Mutating a nanobody against a DUF2442 protein

The target was a DUF2442 domain-containing protein from Hyphomicrobiales.

Target sequence: MKRPLHILTAEAVIPGVLKVVWSDGYEGIVDIRGLMKAGPVFKPLQDADYFRSVKVDAFGHSIYWGEEYAEDVDFGCDRLREMAEDQAALLAKAS

Starting nanobody, numbered sequentially along the chain: EVQLVESGGGTVQPGGSLRLSCEVSGTLGRFIYAGWDRQAPGKQRELVATIDGDDKTKYADSVKGRFAISRDKDKNTVYLEMNNLKPEDTAVYYCDVILYNPDTGRSVQSWGQGTQVTVSS

Predicted structure:
Amino acid sequence: MKRPLHILTAEAVIPGVLKVVWSDGYEGIVDIRGLMKAGPVFKPLQDADYFRSVKVDAFGHSIYWGEEYAEDVDFGCDRLREMAEDQAALLAKAS
Amino acid sequence: EVQLVESGGGTVQPGGSLRLSCEVSGTLGRFIYAGWDRQAPGKQRELVATIDGDDKTKYADSVKGRFAISRDKDKNTVYLEMNNLKPEDTAVYYCDVILYNPDTGRSVQSWGQGTQVTVSS
């Protein structure tokens, strides 16, 4: 039986970079600055104060900005975890 | 902070029943998840039952049909009813709970200290 994964907290470290804690104890950094430059849907996140307003939804399934479950920017728990692990692996290879 | 107290463990004969309780206290919020783990001596910790905020339950194959997870919203308590207990169910049982604080938008996870269940003839 596999333990379901939830997001416990998400907070901005710097504009475009998040620190995320998951229910399995993993803490990871997620850098979305590349997405913010590449996609028009992400442009509002370039405002540092708006980026800092990131929220975790009430069930720990995603993070979002603006209205919960709106068609705005959000990231699902599993996708966010995949990004954190992929980025950490890339940094380890580059060192 | 959220604190958990497990109780209801003990020694029973094979085929017996126990009901474990996990009482949640401290800073309270919206319930989103609870789980029961167990760890037998010399074995890895395993997840045996979960319940989510919609009261949807899931079980490990080894306990399906014998264990039932539930909760009492009025008492802020999560239960594990264990029936038809077998010697292989002998372990320390741990609960965890995740609560969402709507005022802060953050969730808190807490683990209990564990309660011993022993099934022996």

Every structure and outcome here was computed, and none was measured.

1. For the binder mutations Tyr33Phe and Ser107Arg, the predicted effect on binding was unfavorable. In CDR1, Tyr33 had hydrogen-bonded to target Arg3 and packed against Pro4 and His6. In CDR3, Ser107 had paired backbones with target Leu8. The variant could not be placed reliably, so neither the missing hydroxyl nor the bulky arginine could be singled out.

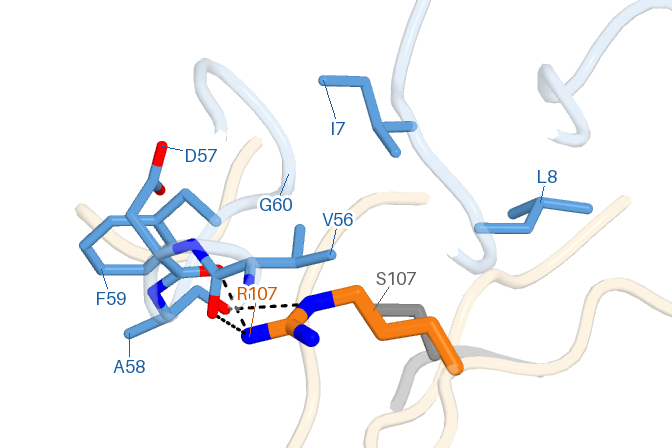
Ser107Arg near target Leu8 and Val56, with the old side chain gray, the new one orange and target residues blue. The close-ups each come from a single predicted structure, whose polar contacts are dashed; the text follows the consensus of the predictions, so the two can differ.

2. After Ile32Leu and Tyr33Ser, the binder showed a predicted loss in affinity relative to the incumbent, still the starting design. Ile32 had rested on target Phe59. Leucine branches differently, and serine lacks Tyr33's ring, so CDR1 may have fitted less well, but no trustworthy pose emerged.

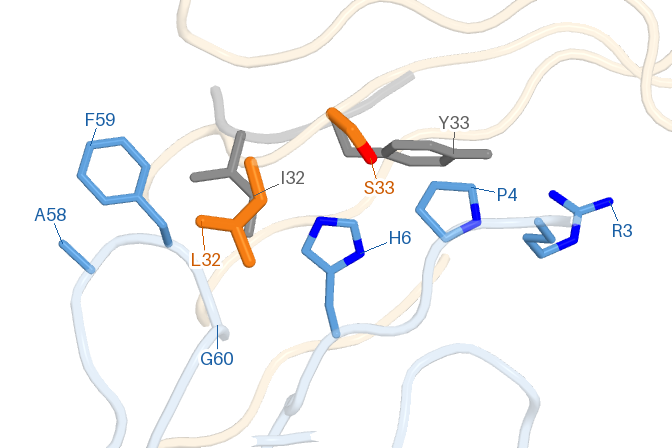
Tyr33Ser and Ile32Leu, laid onto the earlier design's pose, near target Pro4, His6 and Phe59.

3. Modelled binding after Ile32Leu and Tyr100Ile was weaker. Tyr100, in CDR3, had lain against target Asp57 and Ala58, in the loop that Ile32 also touched. Both contacts with this loop were altered at once, and the variant's position remained uncertain.

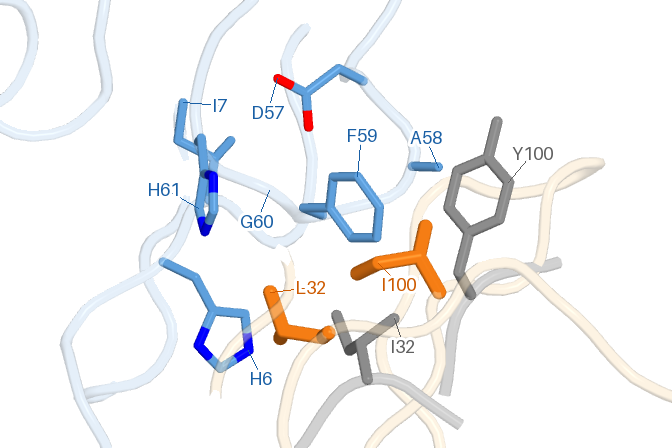
Tyr100Ile and Ile32Leu near target Asp57, Ala58 and Phe59.

4. As a result of Arg106Gln and Gln109Val, predicted affinity was lost. Arg106 had packed on target Thr9 and formed a salt bridge with Glu11, while Gln109 had hydrogen-bonded to the backbone of target Ser23. The replacements could supply neither that charge nor that side-chain bond, though no dependable pose was available to confirm a cause.

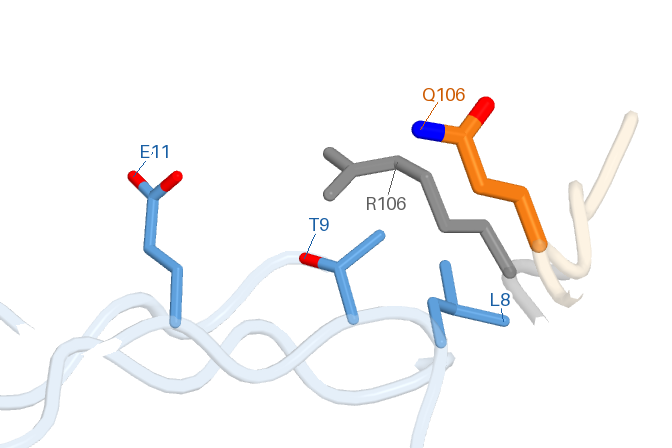
Arg106Gln near target Thr9 and Glu11.

5. Swapped into the incumbent, Arg106Gln and Ser107Ala greatly boosted predicted binding. Gln106 stayed on target Thr9 and traded the salt bridge for a hydrogen bond to the Ala10 backbone. Ala107 kept its backbone pairing and packing with target Leu8. Binder Tyr100 gained packing and a hydrogen bond at target Val56, and Ile32 reached Ala58, while Tyr33 and Trp111 let go of target Arg3. CDR3 seemed to have settled more closely along the target's strand. Both mutations were carried forward, their shares unresolved.

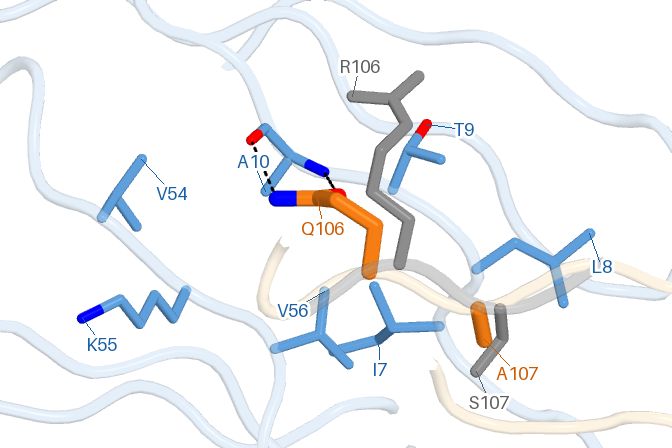
Arg106Gln and Ser107Ala near target Leu8, Thr9 and Ala10.

6. With Arg30Tyr and Gly105Ala, predicted binding stayed about where it was. In CDR1, Arg30 had touched target Ala58 and Phe59, whereas tyrosine found no lasting contact. Ala105 preserved glycine's backbone bond to target Val56 and added packing on Lys55. The effects were perhaps small or offsetting, and the incumbent stood.

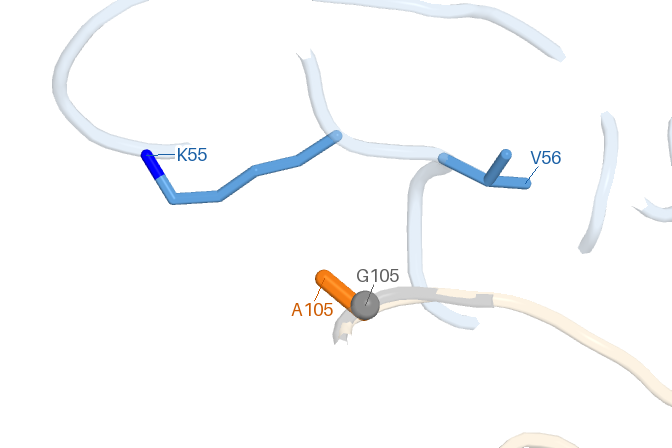
Gly105Ala beside target Lys55 and Val56.

7. The computed effect of Tyr33Ser and Lys58Leu on binding was strongly unfavorable. Ser33 hydrogen-bonded to target Arg3 but gave up the ring's packing on Pro4 and His6. In CDR2, Leu58 packed on target Met1 and Pro4, where lysine had only grazed Met1. Binder Ile32 also lost target Ala58, and Gln109 lost Ser23. The new contacts apparently did not repay these losses.

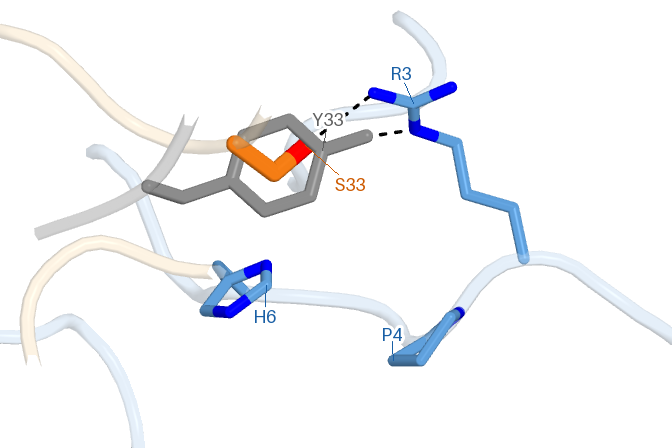
Tyr33Ser near target Arg3, Pro4 and His6.

8. After Ile32Met and Tyr59Phe, the binder showed a predicted gain in affinity. Ile32 had by then contacted target His6, Ala58 and Phe59; the longer, more flexible methionine exchanged Ala58 for Gly60. Binder Asp54 also came to rest on target Phe59. Binder position 59, in CDR2, only brushed target Met1 with either ring, making methionine the likelier contributor. This pair joined the incumbent.

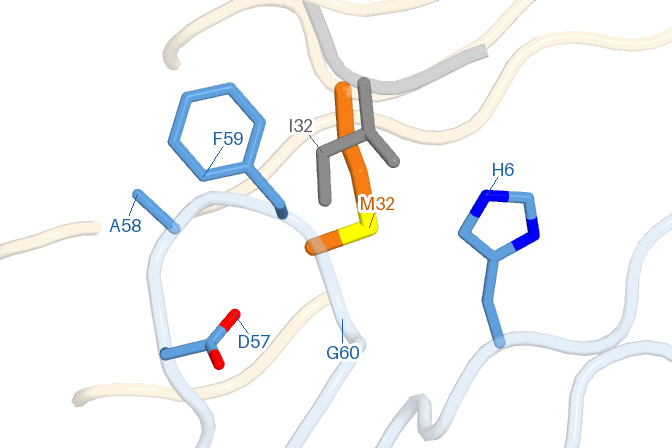
Ile32Met near target His6, Phe59 and Gly60.

9. Predicted binding after Met32Ile and Val108Ser was weaker. Isoleucine returned from target Gly60 to Ala58, and Ser108 skimmed target Leu8, where valine had made no steady contact. Binder Asp54 left target Phe59, and Asp96 lost its salt bridge to target Arg3. This supported methionine at position 32, although the serine might have contributed.

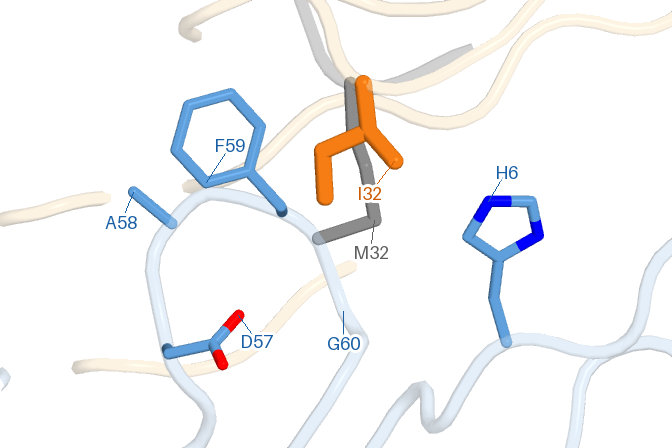
Met32Ile near target His6, Ala58 and Phe59.

10. As a result of Tyr33Leu and Thr104Ala, modelled affinity fell. Leu33 kept target His6 but lost Pro4, and binder Gln109 slipped off target Ser23. Position 104, in CDR3, remained at the fringe of target Lys55. A broad ring probably spanned Pro4 and His6 better than a branched chain.

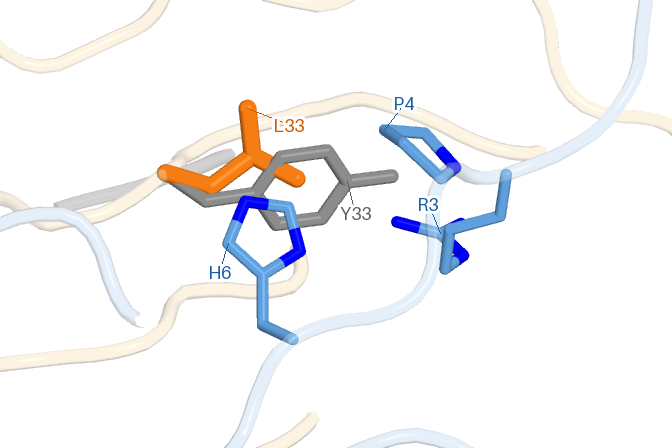
Tyr33Leu near target Pro4 and His6.

11. Introduced into the incumbent, Phe59Tyr and Gln106Thr left predicted binding essentially unaltered and were not kept. Binder position 59 again hardly met target Met1. The shorter Thr106 still packed on target Thr9 but lacked the bond to Ala10, and binder Asp96 lost its bridge to target Arg3. Neither polar link therefore appeared indispensable.

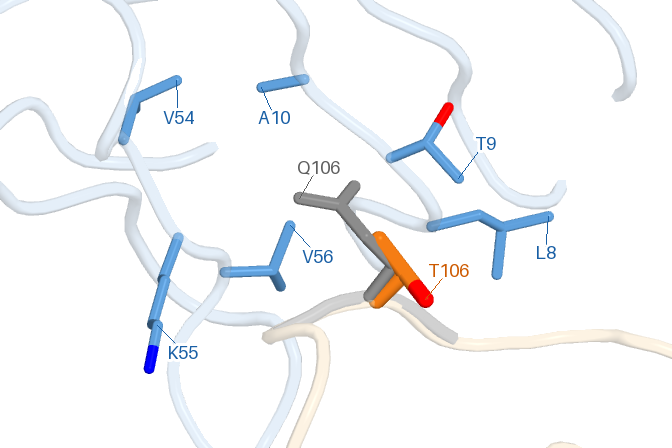
Gln106Thr near target Thr9 and Ala10.

12. With Tyr100Ile and Gly105Gln, predicted binding became much worse. Both original residues had hydrogen-bonded to the backbone of target Val56, and Tyr100 had also covered Val56, Asp57 and Ala58. Losing the ring or crowding position 105 could have disturbed this arrangement, but the variant had no reliable pose.

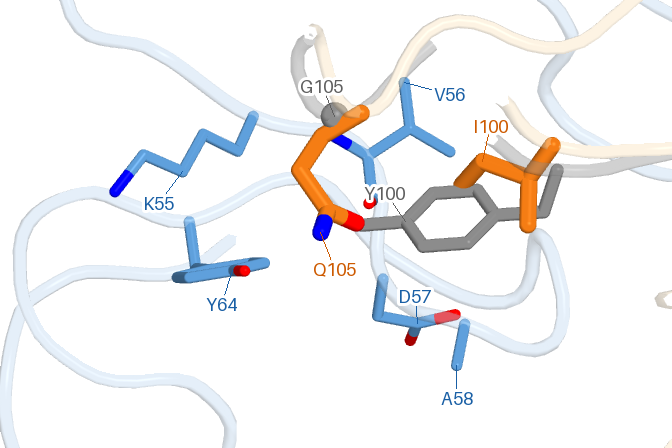
Tyr100Ile and Gly105Gln near target Lys55, Val56 and Asp57.

13. For Gly53Ser and Tyr100Phe, the expected effect on binding was unfavorable. In CDR2, Ser53 packed on target Phe59, which glycine had scarcely touched, while neighboring Asp54 lost that contact. Phe100 retained the packing on target Val56 through Ala58 but had no hydroxyl to bond with the Val56 backbone. Either change could have been costly.

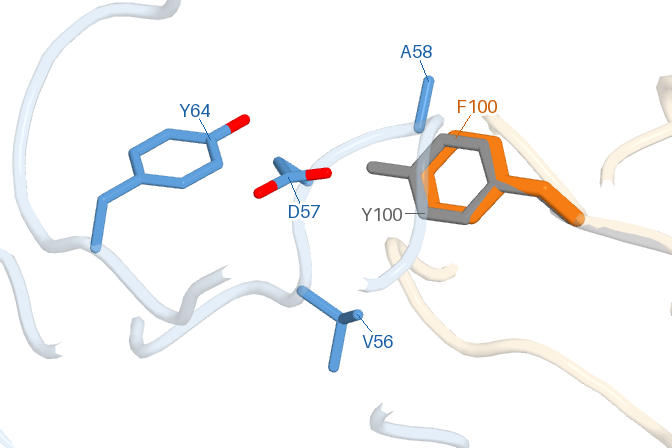
Tyr100Phe near target Val56, Asp57 and Ala58.

14. After Asp54Glu and Asp103Gly, predicted affinity was roughly on a par with the incumbent, which was retained. Glu54 packed on target Phe59 as aspartate had. Gly103 dropped a marginal contact with target Lys55, and binder Arg30 picked up packing on target Ala58. Both mutated positions seemed tolerant.

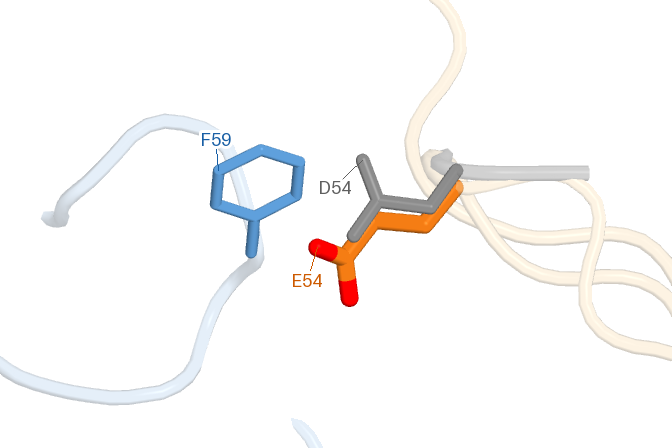
Asp54Glu beside target Phe59.

15. Computed binding after Tyr100Phe and Asp103Thr was weaker. Phe100 again kept its packing but lost the bond to target Val56. Thr103 drifted from target Lys55, and binder Gln109 gained a bond to the target's Ser23 backbone. Since position 103 had tolerated glycine, and both Phe100 variants had declined, the missing hydroxyl was the probable cause.

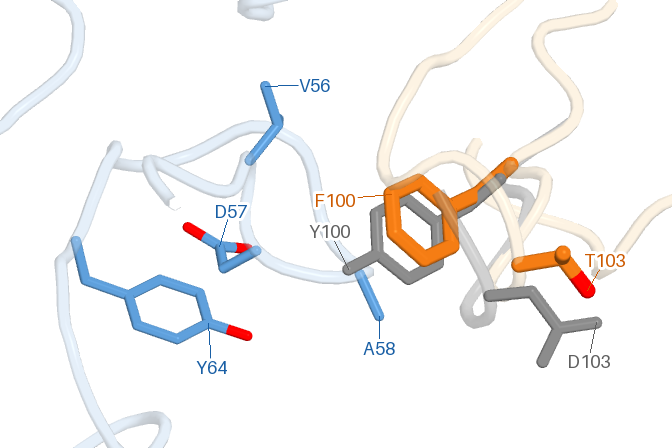
Tyr100Phe and Asp103Thr, shown with target Val56, Asp57 and Ala58.

16. As a result of Phe59Trp and Ile98Met, much predicted affinity was lost. Binder Trp59 remained barely in touch with target Met1. In CDR3, Met98 kept isoleucine's contacts with target His6 and Leu8 and added Ser23, but binder Met32 lost His6. The two methionines may have competed for space, although the contacts hardly explained so large a decline.

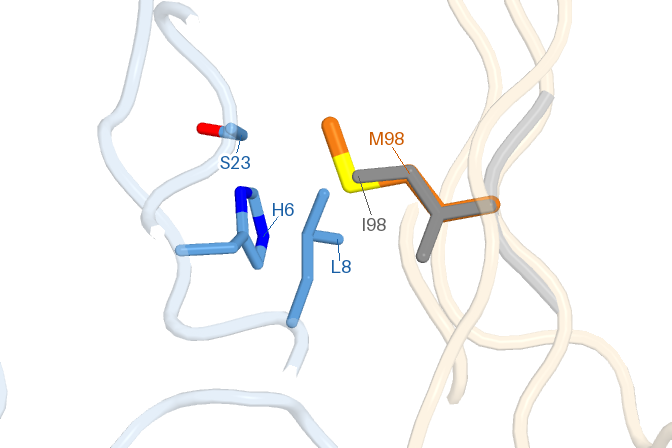
Ile98Met near target His6, Leu8 and Ser23.

The best design overall came from step 8. It carried Ile32Met, Tyr59Phe, Arg106Gln and Ser107Ala, had a confidently modelled interface, and was predicted to bind far better than the start.

Final sequence: EVQLVESGGGTVQPGGSLRLSCEVSGTLGRFMYAGWDRQAPGKQRELVATIDGDDKTKFADSVKGRFAISRDKDKNTVYLEMNNLKPEDTAVYYCDVILYNPDTGQAVQSWGQGTQVTVSS

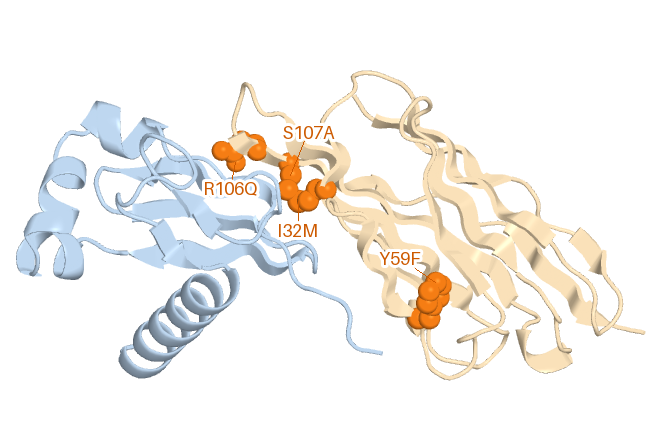
The final complex, with the target pale blue, the binder pale orange and side chains differing from the start as orange spheres.

For this target, the predictions favored a CDR3 that met exposed backbone: a small residue at binder position 105 bonding to target Val56, alanine at 107 paired with Leu8, and neutral glutamine or threonine at 106 against Thr9. Tyr100 appeared to need both its ring and its hydroxyl at the target's Val56 to Ala58 stretch. Around target His6, the favored binder residues were flexible Met32, which also reached Phe59 and Gly60, aromatic Tyr33, which covered Pro4, and branched Ile98, which touched Leu8. Binder Asp37 and Asp96 complemented target Arg3, while Leu47, Thr50 and Ala60 packed on Met1, though none of these five was mutated.

The predictions argued against replacing either Tyr33 or Tyr100 and, less certainly because mutations came in pairs, against long side chains at binder positions 105 and 107, valine at 109, or methionine at 98 combined with tryptophan at 59. Binder positions 30, 54 and 103 appeared more forgiving.